# An antibody Fv against the Enterococcus protease Prp

Target, the ribosomal processing cysteine protease Prp from Enterococcus (possibly a single domain of it): MIKATFKKNDDYFSSITMNGHAQFSEKGTDIVCAGVSALFITIINELSGEVGVTNSENGQTISFEPTRKNAILLTTLLHGLESIEMQYPENVCVEVIE

Starting Fv: VH: EVQLVESGGGLVQPGGSLRLSCAASGFTSSSYIAHWVRQAPGKGLEWVASIVTNSGRTYYADSVKGRFTISADTSKNTAYLQMNSLRAEDTAVYYCARPNPDPPQGAALAYWGQGTLVTVSS VL: DIQMTQSPSSLSASVGDRVTITCRASQSIIDLLAWYQQKPGKAPKLLIYSADNLQSGVPSRFSGSRSGTDFTLTISSLQPEDFATYYCQQGLRFPLTFGQGTKVEIK

The two are predicted to dock like this:
Amino acid sequence: MIKATFKKNDDYFSSITMNGHAQFSEKGTDIVCAGVSALFITIINELSGEVGVTNSENGQTISFEPTRKNAILLTTLLHGLESIEMQYPENVCVEVIE
Amino acid sequence: EVQLVESGGGLVQPGGSLRLSCAASGFTSSSYIAHWVRQAPGKGLEWVASIVTNSGRTYYADSVKGRFTISADTSKNTAYLQMNSLRAEDTAVYYCARPNPDPPQGAALAYWGQGTLVTVSS
Amino acid sequence: DIQMTQSPSSLSASVGDRVTITCRASQSIIDLLAWYQQKPGKAPKLLIYSADNLQSGVPSRFSGSRSGTDFTLTISSLQPEDFATYYCQQGLRFPLTFGQGTKVEIK
Repeated sequence: MIKATFKKNDDYFSSITMNGHAQFSEKGTDIVCAGVSALFITIINELSGEVGVTNSENGQTISFEPTRKNAILLTTLLHGLESIEMQYPENVCVEVIE
Repeated sequence: EVQLVESGGGLVQPGGSLRLSCAASGFTSSSYIAHWVRQAPGKGLEWVASIVTNSGRTYYADSVKGRFTISADTSKNTAYLQMNSLRAEDTAVYYCARPNPDPPQGAALAYWGQGTLVTVSS
Repeated sequence: DIQMTQSPSSLSASVGDRVTITCRASQSIIDLLAWYQQKPGKAPKLLIYSADNLQSGVPSRFSGSRSGTDFTLTISSLQPEDFATYYCQQGLRFPLTFGQGTKVEIK
């Protein structure tokens, strides 16, 4: 299962953690994993300002400045991942924490 | 053998509360999205709320935000809709609905209950 | 929010007629559109998922098609049991939205 966790501070996202991305090379999830990866990489590469990357045992965390551009990018990422989750609820899980 | 059965509808005064239940049987996966859809008398279909069972994330129509709470108990195969601060415009037949998980059909709602009537009237 | 505009609101037809119902999305929904049939006093029944896929157990006289944001439900030869109200629904994102419905009546 791919798990995407958005950290929200009141009015903006401050980070996203992607977990399980390297763990989904299984048959039947290749297209979902590819779609999530393409969306994630595209969005992350467009982030403005200082961008932090932290790797842990269970995922990669991207932290970023709360700019208007970054807010639009993260909202776009959230909506894209939610649409994939709606189609593949066994394979993608989207969380928002504060 | 697959079934969804709603219960808990009835007559309630404005400002009152009701709790609807949707008991599911014949489903094999605990990873799904459960939906509530309502239909006012003589009107079309309106999506009300959804819950993603894996994360517990919930989504609500603007017309019910802050008043309704969707929840699920996957160990009992049951979804719930807690309805508070009910208004006359909430009068409807309430359906629970779910997608077919195998084969996946996206958010197309393959399974529907028969509905439970909620009447909000003085 | 994605608006689903369905037309016509109602139509009259005879048994054996070809019936076409149109649904337009206010923005791209890819092919994530479902069609439902509802008879009075009954729950909706899924007919078509993903724009053009026939649900199991649905007669082959029902078909769906897509052109951009325009979606069409076709009944090739209307049968007596097809007199009902039909709804489209987008499944791309929340809030899920339905068309306002098309009532198919006996002429």

The starting design sat on a target helix running through Glu82, Ser83, Glu85, Met86 and Gln87. It also reached the following loop at Pro89 and Glu90, and a strand at Glu95 and Val96. Heavy Ile33, heavy Ala107, light Phe94 and light Leu96 surrounded Met86, while heavy Arg57 and heavy Tyr59 made polar contacts with Glu82.

All structures and outcomes here were predicted by a model, and none was measured experimentally. Binder residues are marked heavy or light, and unmarked residues belong to Prp. Numbering is sequential along each chain and follows no antibody scheme. Each variant was compared with the baseline, the best design up to that point.

## The heavy chain along the helix, loop and strand

Changing heavy serine 55 to asparagine, in CDR-H2, gave a variant that ranked worse. The serine had only grazed Cys93, Val94 and Glu95. Asparagine rested against Cys93 and hydrogen-bonded to the Val94 backbone, but heavy Arg57 lost its contact with Glu95. A larger residue may have fitted this part of the loop poorly.

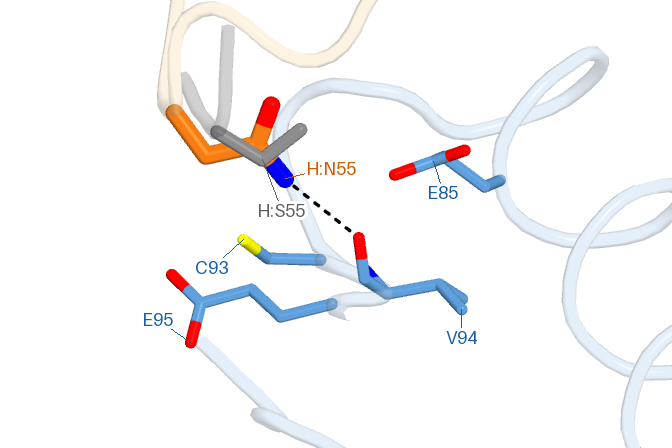
Heavy serine 55 (gray) to asparagine (orange), with target Glu85, Cys93, Val94 and Glu95 in blue. These views use one predicted model apiece and draw its polar contacts as dashes; a bond that most other predictions lack is treated as absent in the text.

Heavy serine 31 to alanine, in CDR-H1, ranked about the same. Both side chains lay against Glu90, which suggested that the hydroxyl contributed little.

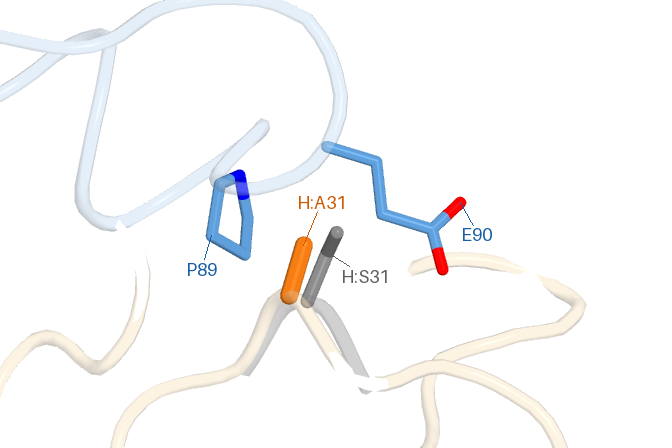
Heavy serine 31 to alanine, beside Pro89 and Glu90.

In CDR-H3, heavy alanine 107 to threonine left the ranking essentially unchanged. Contact with Met86 persisted while the CDR-H2 contacts shifted. Heavy Asn54 reached Cys93, and heavy Arg57 left Glu95 to lie against Glu82 and form a salt bridge with Glu85. Heavy Tyr59 lost its hydrogen bond and packing with Glu82, so gains and losses may have cancelled.

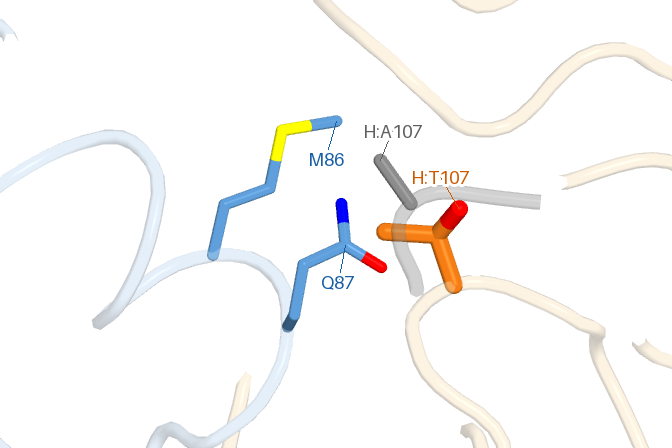
Heavy alanine 107 to threonine, with Met86 and Gln87.

The variant carrying heavy serine 55 to arginine ranked worse. Where serine had skimmed the strand, arginine pressed against Cys93 and formed a salt bridge with Glu95, and heavy Tyr59 gained a hydrogen bond to Glu85. However, the new positive charge lay near Lys3. That repulsion may have added to the cost of replacing a small residue.

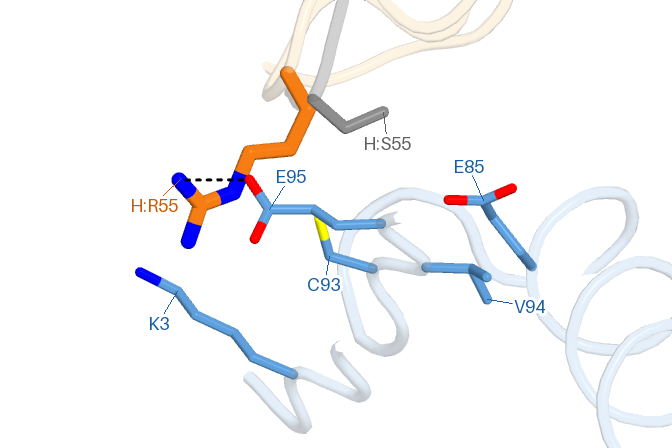
Heavy serine 55 to arginine, among Lys3, Glu85, Cys93, Val94 and Glu95.

Heavy tyrosine 32 to leucine, in CDR-H1, ranked level with the baseline. Tyrosine had scarcely reached Pro89, whereas leucine settled against both Pro89 and Glu90. In an apparently even trade, Glu90 lost its hydrogen bond from heavy Ser29 and its contact with heavy Ser31, and heavy Arg57 came away from Glu95.

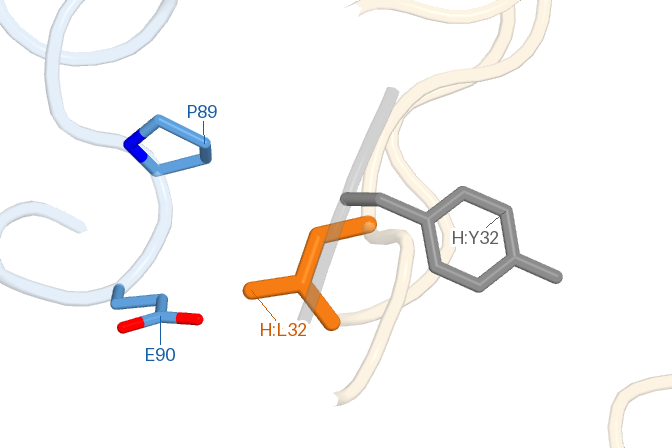
Heavy tyrosine 32 to leucine, next to Pro89 and Glu90.

With heavy proline 99 to lysine, in CDR-H3, the design ranked better and became the baseline. Proline had made no lasting contact with Prp. Lysine lay against Gln87 and Pro89, where the helix gave way to the loop, and heavy Asn54 gained contact with Cys93. No new salt bridge appeared, so the benefit probably came from the reach of lysine's hydrocarbon stem, or from freeing a backbone that proline had constrained.

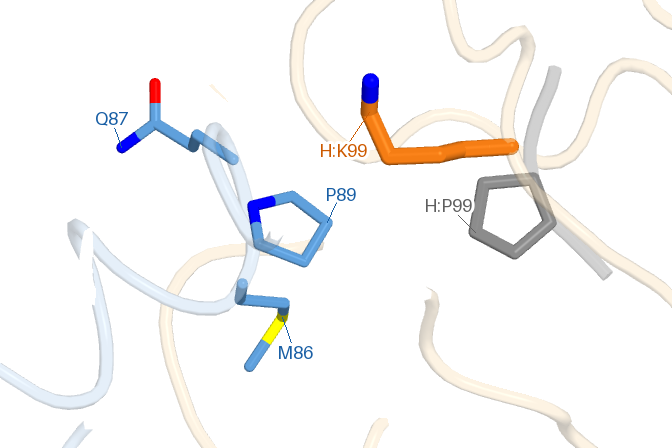
Heavy proline 99 to lysine, with Met86, Gln87 and Pro89.

Heavy asparagine 54 to glycine, in CDR-H2, ranked worse than this new baseline. Asparagine had touched Met1 and Cys93 and hydrogen-bonded to the Pro89 backbone. Glycine kept only a faint contact with Cys93, and losing the side chain probably removed an anchor for the loop.

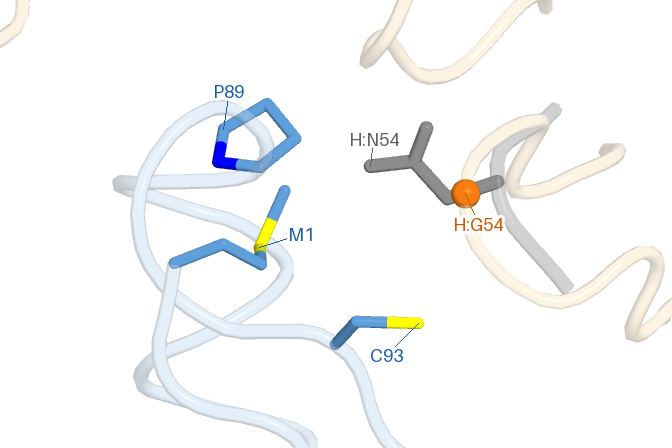
Heavy asparagine 54 to glycine, with Met1, Pro89 and Cys93.

## The rim of the interface

In CDR-L1, light isoleucine 30 to serine ranked better and was carried forward alongside heavy Lys99. Neither residue touched Prp consistently, so the contacts did not explain the gain.

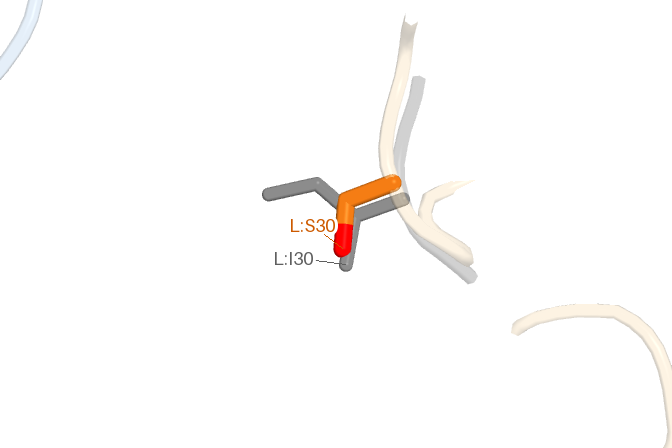
Light isoleucine 30 to serine, with no target residue near enough to draw.

Tried on the updated baseline, heavy serine 31 to alanine again made no real difference to the ranking. Alanine simply took over the contact with Glu90.

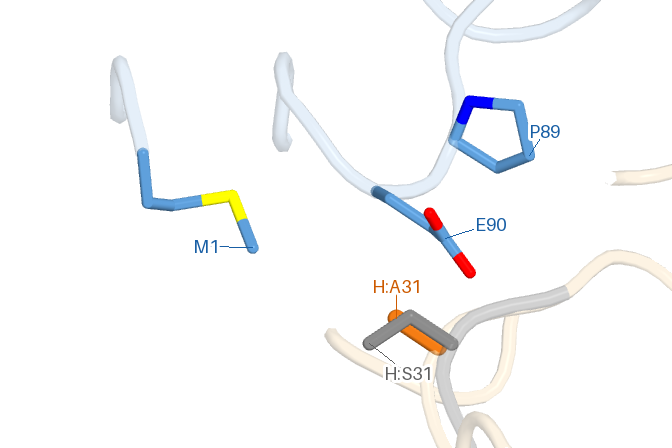
Heavy serine 31 to alanine, near Met1, Pro89 and Glu90.

The substitution of heavy serine 55 to proline ranked worse. Proline made fuller contact with Cys93 and Glu95 than serine had, but heavy Asn54 lost its hydrogen bond to the Pro89 backbone, perhaps because the rigid ring reshaped the loop. Asparagine, arginine and proline had all increased contact with the strand at a net cost, suggesting that serine's value lay in letting CDR-H2 sit without strain.

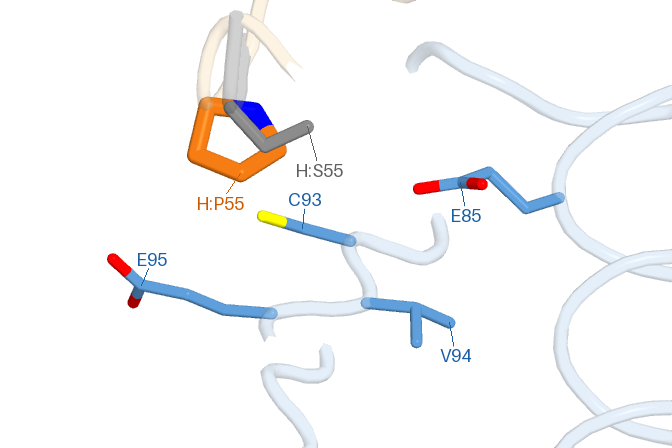
Heavy serine 55 to proline, beside Glu85, Cys93, Val94 and Glu95.

## CDR-L3 against the helix

Light glycine 91 to threonine ranked on a par with the baseline. Glycine had only brushed Met86. After the substitution, the backbones of light Thr91 and heavy Ala107 hydrogen-bonded to Gln87, while light Arg93 lost a contact it had been making with His79. The new bonds brought no net benefit, possibly because they only replaced bonds to water.

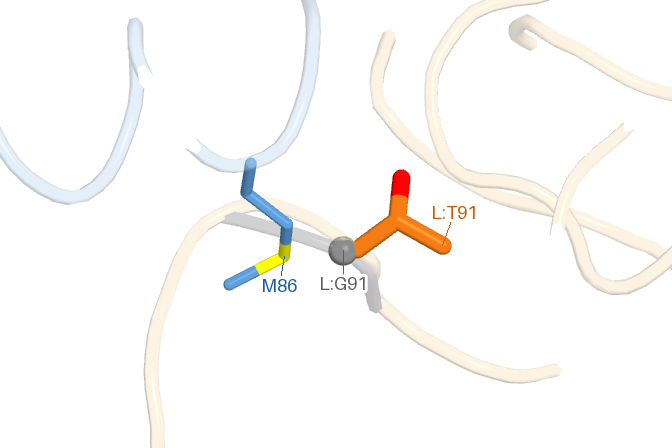
Light glycine 91 to threonine, beside Met86.

Shortening light leucine 92 to alanine made the design rank worse. The backbone hydrogen bond from this position to Ser83 survived, and no change in contacts accounted for the decline. Leucine may have helped support the shape of CDR-L3.

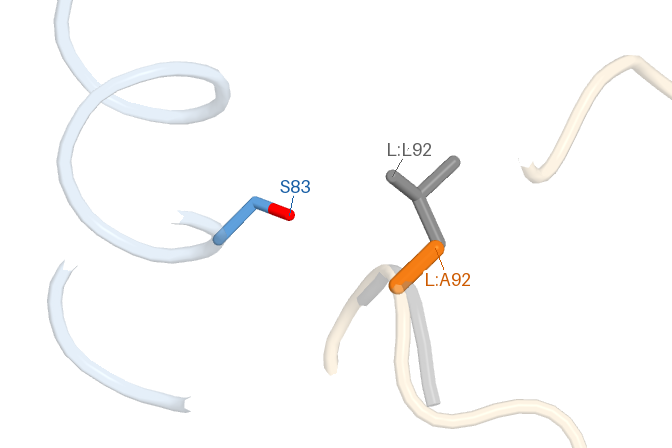
Light leucine 92 to alanine, beside Ser83.

Light phenylalanine 94 to tryptophan ranked better, and it joined heavy Lys99 and light Ser30 in the baseline. Phenylalanine had rested on Met86, and tryptophan kept that contact while extending to Glu82. These target residues lay one helical turn apart, so the broader ring probably helped by covering more of the same face of the helix.

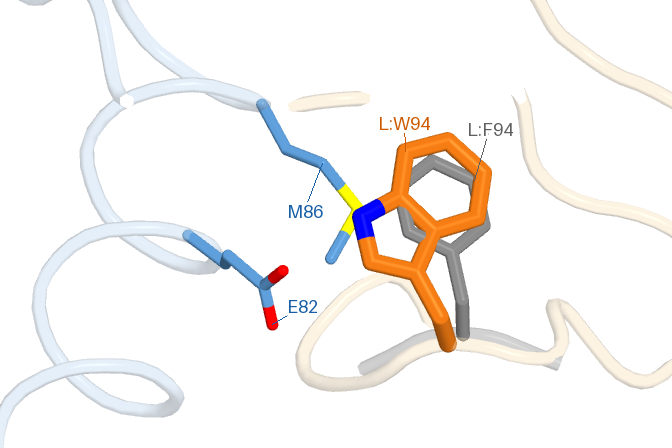
Light phenylalanine 94 to tryptophan, with Glu82 and Met86.

## The flanking loops, CDR-H1 and CDR-L2

Heavy serine 31 to alanine ranked about even with this baseline too. Contact with Glu90 was preserved as before, so either small side chain appeared adequate, and serine stayed.

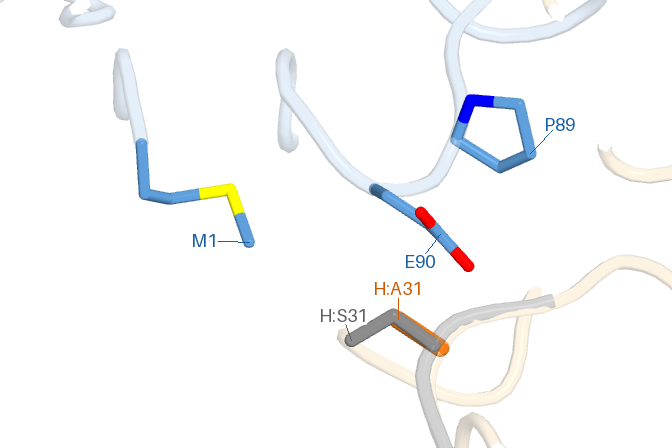
Heavy serine 31 to alanine, shown with Met1, Pro89 and Glu90.

The ranking held steady with light aspartate 52 to serine, in CDR-L2. Neither residue had a stable contact with Prp, and the negative charge seemed to matter little at that distance.

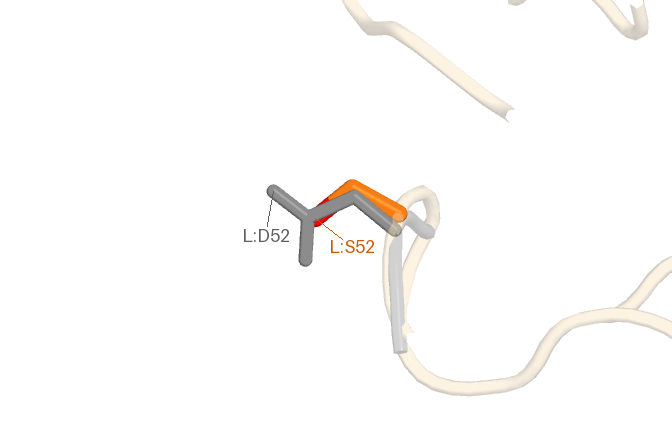
Light aspartate 52 to serine, too far from the target for any of its residues to be drawn.

## Polar contacts at Gln87 and Glu82

Light glycine 91 to valine ranked neither better nor worse. As with threonine, a marginal contact with Met86 gave way to backbone hydrogen bonds to Gln87 from this position and from heavy Ala107. Nothing was lost elsewhere this time, which strengthened the inference that these bonds added little overall.

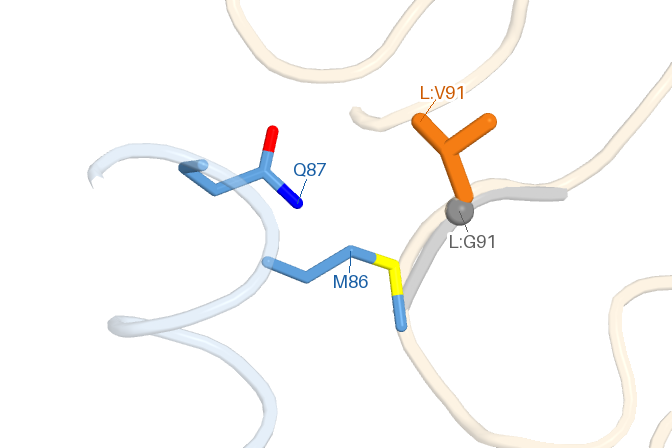
Light glycine 91 to valine, with Met86 and Gln87.

In CDR-H2, heavy arginine 57 to asparagine ranked far worse. Arginine had formed a salt bridge with Glu82 and lain against Glu95. The shorter, neutral asparagine gave up both for a hydrogen bond to the Val94 backbone. This acidic patch, spanning helix and strand, appeared to need arginine's length, its charge or both.

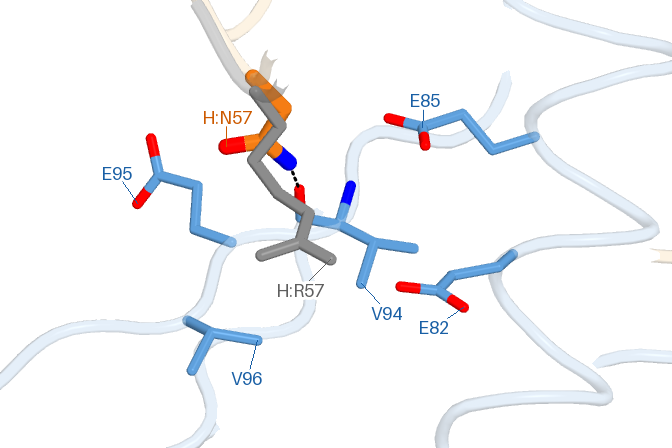
Heavy arginine 57 to asparagine, among Glu82, Glu85, Val94, Glu95 and Val96.

## The whole interface

The best design combined heavy proline 99 to lysine, light isoleucine 30 to serine and light phenylalanine 94 to tryptophan. It ranked far better than the starting Fv, and its interface was predicted with confidence.

Final Fv: VH: EVQLVESGGGLVQPGGSLRLSCAASGFTSSSYIAHWVRQAPGKGLEWVASIVTNSGRTYYADSVKGRFTISADTSKNTAYLQMNSLRAEDTAVYYCARKNPDPPQGAALAYWGQGTLVTVSS VL: DIQMTQSPSSLSASVGDRVTITCRASQSISDLLAWYQQKPGKAPKLLIYSADNLQSGVPSRFSGSRSGTDFTLTISSLQPEDFATYYCQQGLRWPLTFGQGTKVEIK

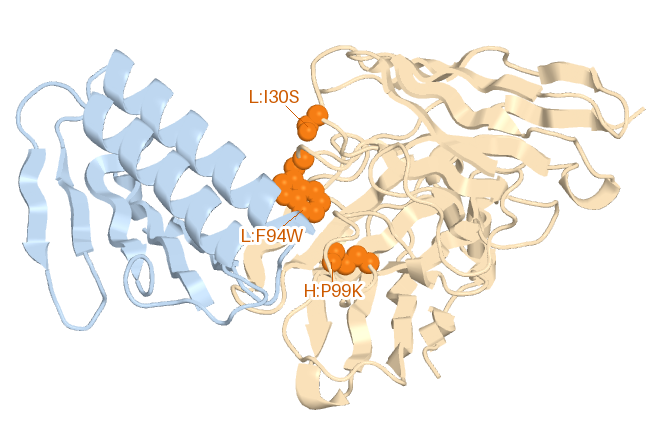
The final complex, with Prp in pale blue, the Fv in pale orange and the side chains that differ from the start as orange spheres.

The predictions favored a hydrophobic enclosure around Met86, built from heavy Ile33, heavy Ala107, light Leu96 and a broad aromatic ring at light 94 that also reached Glu82. Beside it they favored a long, positive side chain at heavy 57 to pair with Glu82, and an asparagine at heavy 54 to hold the Pro89 backbone. Lysine at heavy 99 supplied the reach to cover Gln87 and Pro89. Serine was preferred to isoleucine at light 30, and leucine to alanine at light 92, for reasons the contacts did not reveal.

The substitutions to avoid, by these predictions, were those that shortened heavy Arg57, heavy Asn54 or light Leu92, or put a bulkier or more rigid residue in place of heavy Ser55. Extra hydrogen bonds and salt bridges did not by themselves improve the ranking. Added contact was favored where it extended packing along the helix and left the existing anchors in place.